Biochemist: Which surface does this nanobody cover on its target, a bacterial HigA family addiction module antidote protein?

The target sequence is: MEKLFRRAVHPGEVLRGELEELGLSQAAFARHIDVPPNRISQIVAGKRAISGDTALRLGHWFGMEPEFWMNLQTQFDLAEADEESGQAVRQLPTAADRSRTEG

The starting nanobody is: ELQLVESGGGLVQAGGSLTVSCAASGFTVSKSIMGWSRQAPGKERELVAAIFYRGYTSYADTVKGRFTISRDNAKNTLYLQMNSLKPEDTAMYYCAKFIVGPGNGKRYWGQGTQVTVSG

Structure prediction before any mutation:
Amino acid sequence: MEKLFRRAVHPGEVLRGELEELGLSQAAFARHIDVPPNRISQIVAGKRAISGDTALRLGHWFGMEPEFWMNLQTQFDLAEADEESGQAVRQLPTAADRSRTEG
Amino acid sequence: ELQLVESGGGLVQAGGSLTVSCAASGFTVSKSIMGWSRQAPGKERELVAAIFYRGYTSYADTVKGRFTISRDNAKNTLYLQMNSLKPEDTAMYYCAKFIVGPGNGKRYWGQGTQVTVSG
């Protein structure tokens, strides 16, 4: 499996692109979804994760189920974790390995 | 005028694969959030896959790992590759353009293409 996870791209990069296409400033968007502008700027800068609350607000604004935004965050989190720890984790035993021991 | 034309549906045996297509005109697919929804008889329409401005994708849990959304920007066409199909995947599949931004409140759906999984 050559490309299990793509390059780690923070979901804020996705949001920044969508706001640019709409011609909306981050401050104006923050007002539209009733959050502090700092929340949006930190997400777009890749410094803040999309929380469940933010996903609900994004889902409402974009007209889609909030889980589609949460799934972008999940992909990023797993890709980052895999880069940091993935090799070591794959060397750990599994439940199946434990049941096969003692032979 | 905005148009979405789905094609490629059909009858397929369980465990099989099928790709459906959506030819778009009147707008640029790569500059929009696009998606695939499905509606089975007696059920609500369900978004199963979305592709965002920069090509990042997100999937419903029910299809994750089996379905792949993609686009061909040169042909202005959206695709859904469906693998390991199950009878539960039987539905009318609709291409969708999400309408976002000031002054544009319309949501566009195509006419749909029927996918039937027997078996």

Structural biologist: It covers a mostly helical face, where target Val14, Phe62, Met64, Phe68, Trp69 and Leu72 form a hydrophobic patch beside acidic Glu18 and Glu21. Every structure and binding verdict here comes from computation, not measurement. Numbering runs sequentially along each chain, without an antibody scheme.

Biochemist: Which way does Phe52Val, in the nanobody's CDR2, shift affinity?

Structural biologist: Downward; predicted affinity drops. Phe52 rests against target Val14, Met64, Trp69 and Leu72. The mutant has no reliable pose, but valine is probably too short to span that patch.

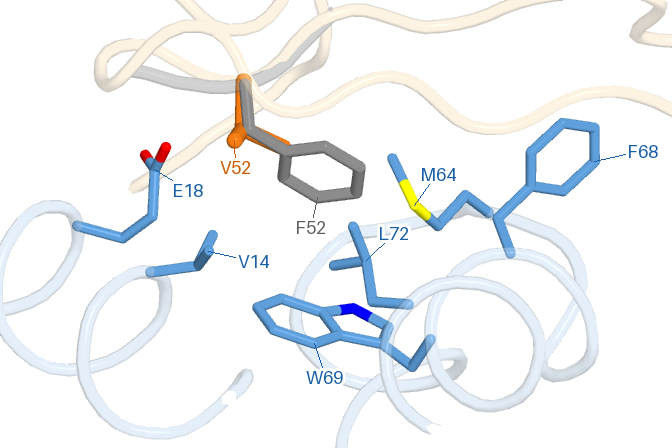
Phe52Val laid onto the earlier pose, with the old side chain gray, the new one orange, and target residues including Val14, Met64 and Trp69 blue. Here and below, any dashes link polar atoms that lie close in one sampled model; only those that persist from model to model count as bonds in the text.

Biochemist: Would Arg107Thr, in CDR3, disrupt binding?

Structural biologist: Yes, severely, according to the prediction. Arg107 hydrogen-bonds to the backbone of target Gly63. Threonine likely cannot reach that far, though the mutant's placement is uncertain.

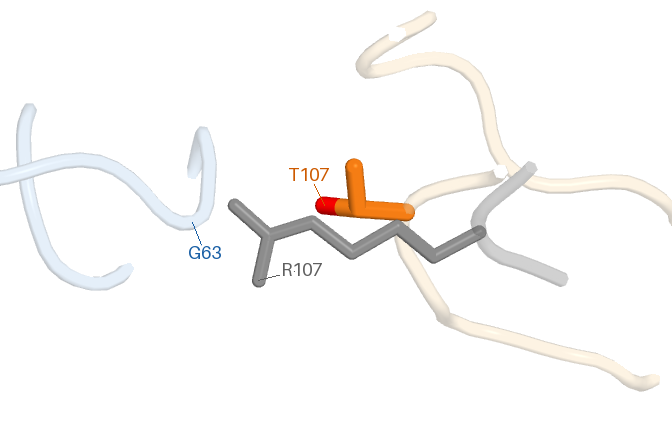
Arg107Thr laid onto the earlier pose, beside target Gly63.

Biochemist: Where does Ser58Met, in CDR2, land relative to the current lead?

Structural biologist: Below it in predicted binding, so the starting design stays. Ser58 touches target Phe68 and hydrogen-bonds to its backbone. No dependable pose emerges, but methionine is bulkier and has no hydroxyl for that bond.

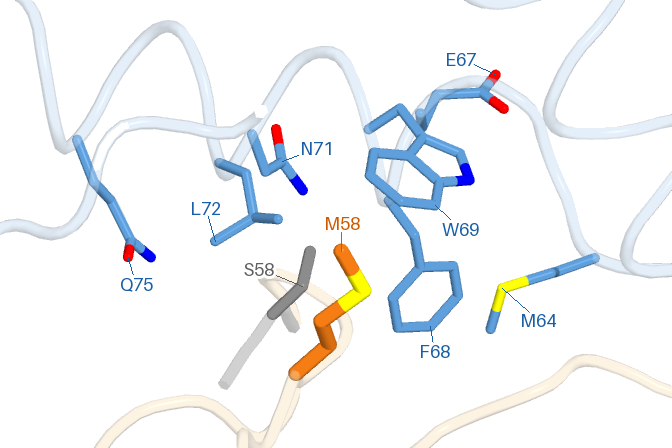
Ser58Met among target Phe68, Asn71 and Leu72.

Biochemist: Does Asn104Gly, in CDR3, make a better or a worse binder?

Structural biologist: A far better one, as modelled, and it becomes the current lead. Asn104 has no consistent target contact, and glycine only grazes target His60 and Trp61. However, the neighbouring binder Gly105 gains a backbone-to-backbone hydrogen bond with target Trp61, suggesting that glycine's flexibility lets the loop settle closer. Elsewhere, binder Tyr56 picks up target Glu13, while binder Ala50 and Tyr53 lose target Phe68 and Gly17, respectively.

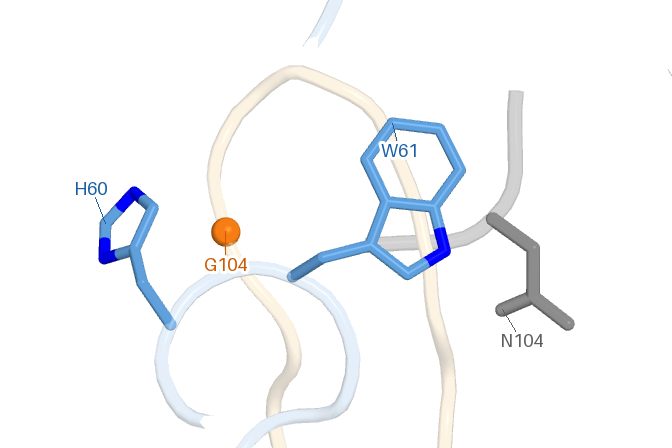
Asn104Gly near target His60 and Trp61, with the old binder laid onto the new pose.

Biochemist: How would you characterise Arg54Gln, in CDR2?

Structural biologist: Neutral: predicted binding is about the same, and the lead keeps arginine. There, Arg54 contacts target Gly17 and forms a salt bridge with target Glu20, but sits near the target's positive Arg16. Glutamine retains only the Gly17 contact, so the lost attraction and relieved repulsion may cancel.

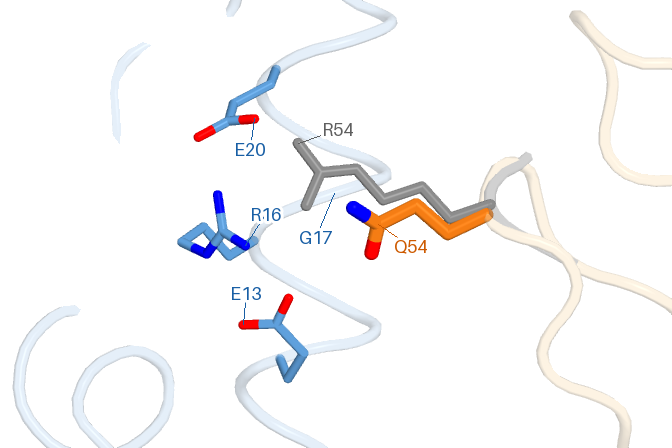
Arg54Gln with target Arg16, Gly17 and Glu20.

Biochemist: In which direction does Tyr59Leu, also in CDR2, move affinity?

Structural biologist: Neither; computed affinity is comparable, and tyrosine stays. Both residues hydrogen-bond to target Asn71 through their own backbone, which presumably makes the side chain less important.

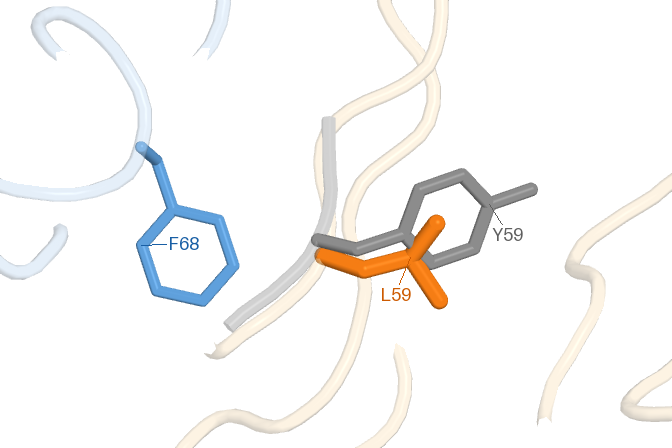
Tyr59Leu beside target Phe68.

Biochemist: Would Ser58Trp disrupt binding?

Structural biologist: Yes, predicted binding falls sharply. In the current lead, Ser58 lies against target Phe68 and Leu72 and still bonds to the Phe68 backbone. The mutant cannot be placed with confidence; an indole ring is probably too large here.

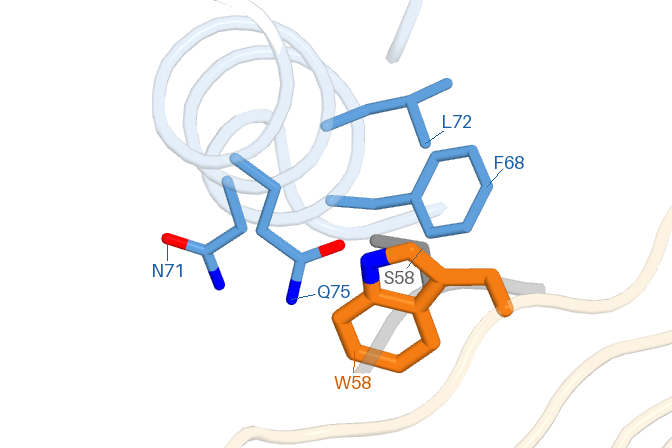
Ser58Trp with target Phe68, Asn71, Leu72 and Gln75.

Biochemist: Where does Gly104Ala rank against the current lead?

Structural biologist: Below it, by prediction. Where glycine brushes target His60 and Trp61, alanine sits against His60, and binder Ala50 regains target Phe68. But binder Tyr56 loses target Glu13, and binder Asp61 loses a hydrogen bond to target Asn71. Even a methyl group may restrict the loop and shift the nanobody, consistent with asparagine also trailing glycine.

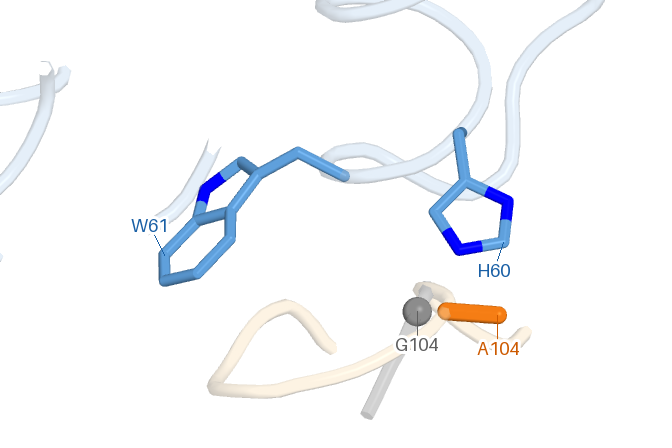
Gly104Ala beside target His60 and Trp61.

Biochemist: Is the binder better or worse with Gly105Ser, next along CDR3?

Structural biologist: Much worse, as computed. Gly105 makes backbone-to-backbone hydrogen bonds with target His60 and Trp61; serine instead bonds to the backbone of target Gly63. A side chain seems to prevent the close approach that main-chain pairing needs.

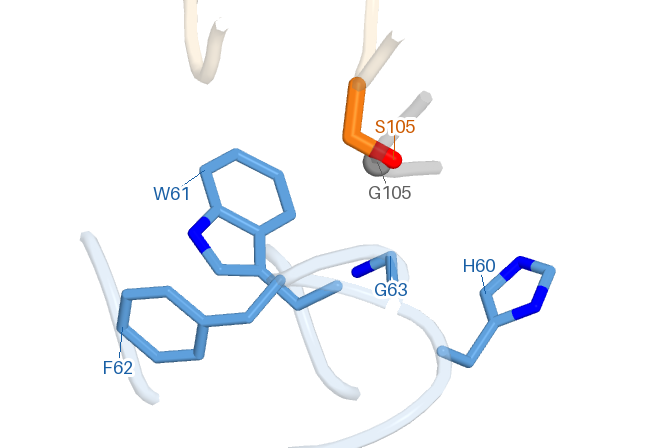
Gly105Ser with target His60, Trp61, Phe62 and Gly63.

Biochemist: Characterise the effect of Ser58Leu.

Structural biologist: Unfavourable: modelled binding suffers. Leucine still touches target Phe68 and Leu72 but cannot make serine's hydrogen bond. Binder Ile33, Phe52 and Tyr56 also lose target Glu18, Leu72 and Glu13, respectively, so its bulk may unsettle the wider interface.

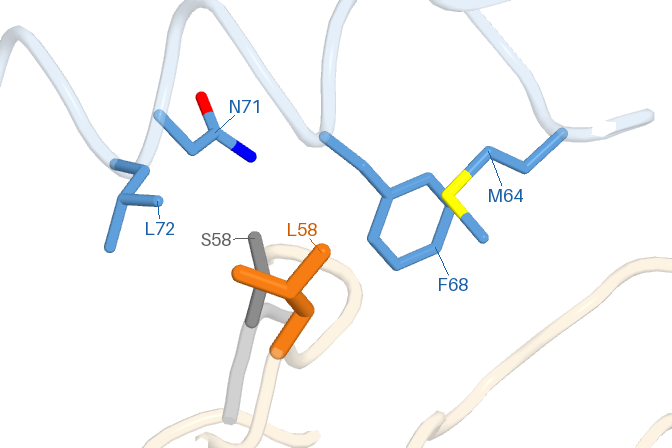
Ser58Leu among target Met64, Phe68, Asn71 and Leu72.

Biochemist: Which way does Phe52Tyr take affinity?

Structural biologist: Steeply downward, in the prediction. The lead's Phe52 nestles among target Val14, Glu18, Met64, Trp69 and Leu72. Without a trustworthy mutant pose, I can only infer that this mostly nonpolar pocket fits phenylalanine closely, with valine underfilling it and tyrosine's hydroxyl being hard to bury.

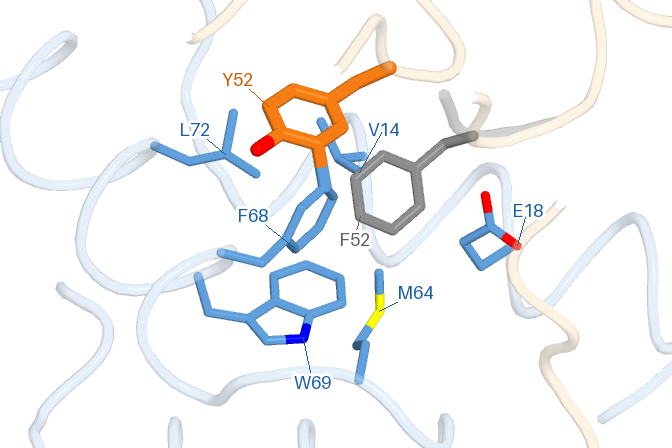
Phe52Tyr with target Val14, Glu18, Met64, Trp69 and Leu72.

Biochemist: Would Lys106Asn, in CDR3, disturb binding?

Structural biologist: Yes, binding is expected to weaken. Either residue makes only glancing contact with target Gly63, so the contacts don't explain the drop.

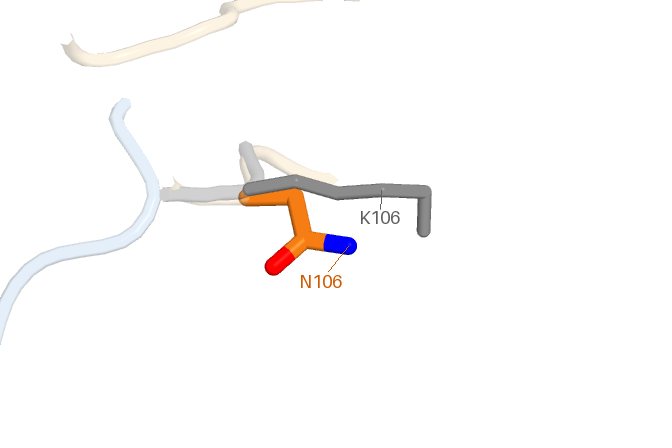
Lys106Asn, with no target residue close enough to be drawn.

Biochemist: Where does the Ser58Lys mutant land?

Structural biologist: Far below the current lead in predicted binding. Its pose is unresolved, but a long, charged chain probably suits neither the hydrophobic target Phe68 and Leu72 nor the short backbone hydrogen bond that serine makes.

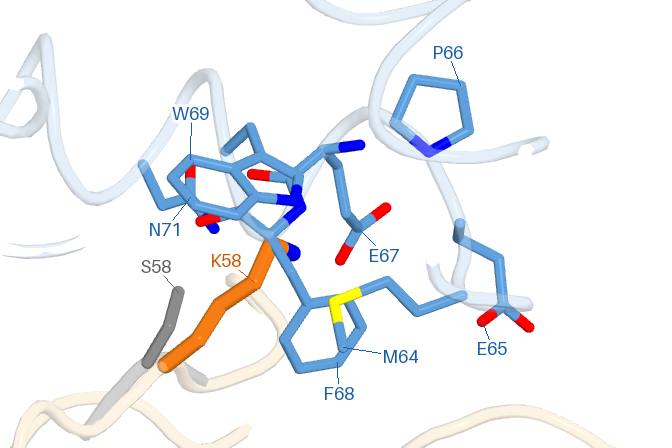
Ser58Lys laid onto the earlier pose, near target Met64, Glu67, Phe68 and Asn71.

Biochemist: Does Tyr53Arg, in CDR2, give a better or a worse binder?

Structural biologist: A better one, by prediction, and it joins Asn104Gly in the current lead. Tyr53 touches and hydrogen-bonds to target Glu21, while its backbone bonds to target Glu18. Arginine gives up the Glu21 hydrogen bond, keeps the rest, and adds packing and a salt bridge with Glu18. Binder Arg54 gains packing against target Glu20 and a salt bridge with target Glu21, although binder Tyr56 loses target Glu13. Extra positive charge plausibly suits this acidic helix.

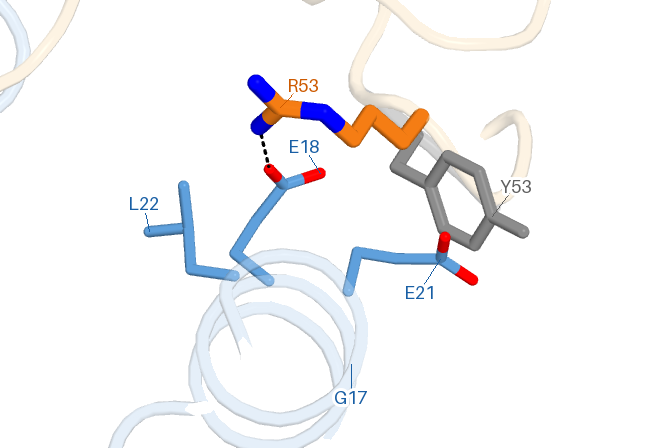
Tyr53Arg with target Gly17, Glu18, Glu21 and Leu22.

Biochemist: What is the effect of Ser58Tyr on this lead?

Structural biologist: Strongly unfavourable for predicted binding. Tyrosine touches target Phe68 but loses serine's hydrogen bond and its contact with target Leu72. Binder Phe52 trades target Leu72 for Phe68, binder Tyr59 loses its bond to target Asn71, and binder Phe98 leaves target Gly63. The ring probably pushes its neighbours out of position.

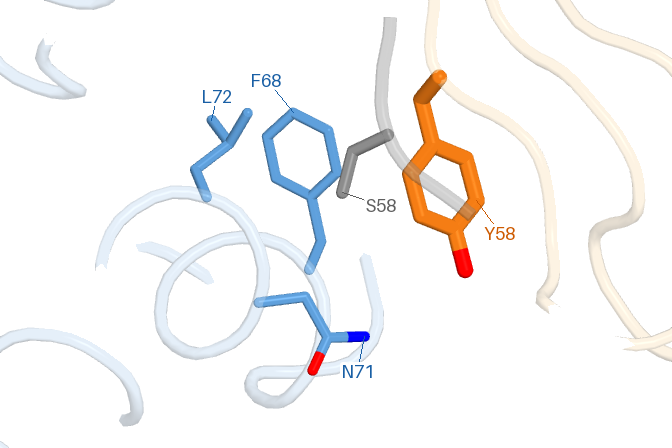
Ser58Tyr beside target Phe68, Asn71 and Leu72.

Biochemist: With Arg53 now in the binder, which way does Ser58Leu shift affinity?

Structural biologist: Downward again, as modelled. Leucine keeps contact with target Phe68 and Leu72 but lacks serine's hydrogen bond. Binder Tyr59 loses its bond to target Asn71, and binder Phe52 exchanges target Leu72 for Phe62. A new contact between binder Ala60 and target Phe68 apparently doesn't compensate.

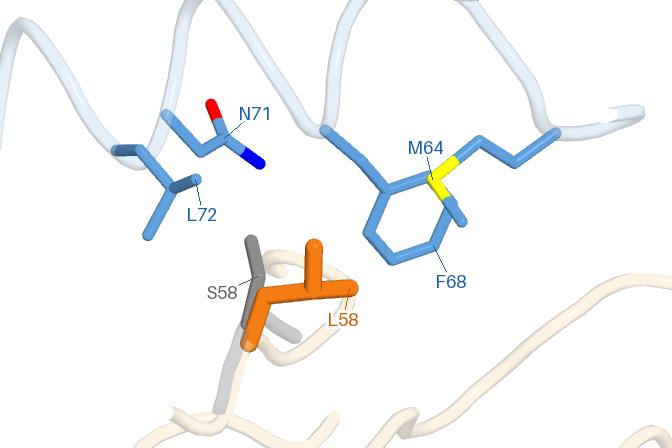
Ser58Leu with target Met64, Phe68, Asn71 and Leu72.

Biochemist: Which design ranks highest overall?

Structural biologist: Tyr53Arg/Asn104Gly, which has a confidently modelled interface and is predicted to bind far better than the start.

Its sequence is: ELQLVESGGGLVQAGGSLTVSCAASGFTVSKSIMGWSRQAPGKERELVAAIFRRGYTSYADTVKGRFTISRDNAKNTLYLQMNSLKPEDTAMYYCAKFIVGPGGGKRYWGQGTQVTVSG

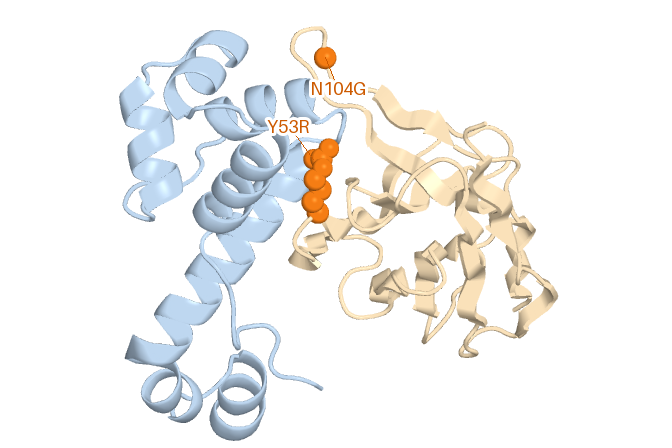
The whole complex, with the target pale blue, the binder pale orange and the Tyr53Arg/Asn104Gly changes as orange spheres.

Biochemist: So what does this target want from a binder?

Structural biologist: In CDR2, the predictions favour Phe52 filling the hydrophobic pocket, a small Ser58 bonding to the backbone of target Phe68, and a positive Arg53 facing target Glu18. In CDR3, they favour glycines at 104 and 105, apparently for backbone pairing with target His60 and Trp61, and a long Arg107, which in the best design reaches target Gly63 and Glu65. Binder Lys106 is preferred over asparagine for unclear reasons, whereas position 54 tolerates glutamine and 59 tolerates leucine. They argue against shrinking or hydroxylating the binder's Phe52, enlarging its Ser58, shortening its Arg107, or giving either glycine a side chain.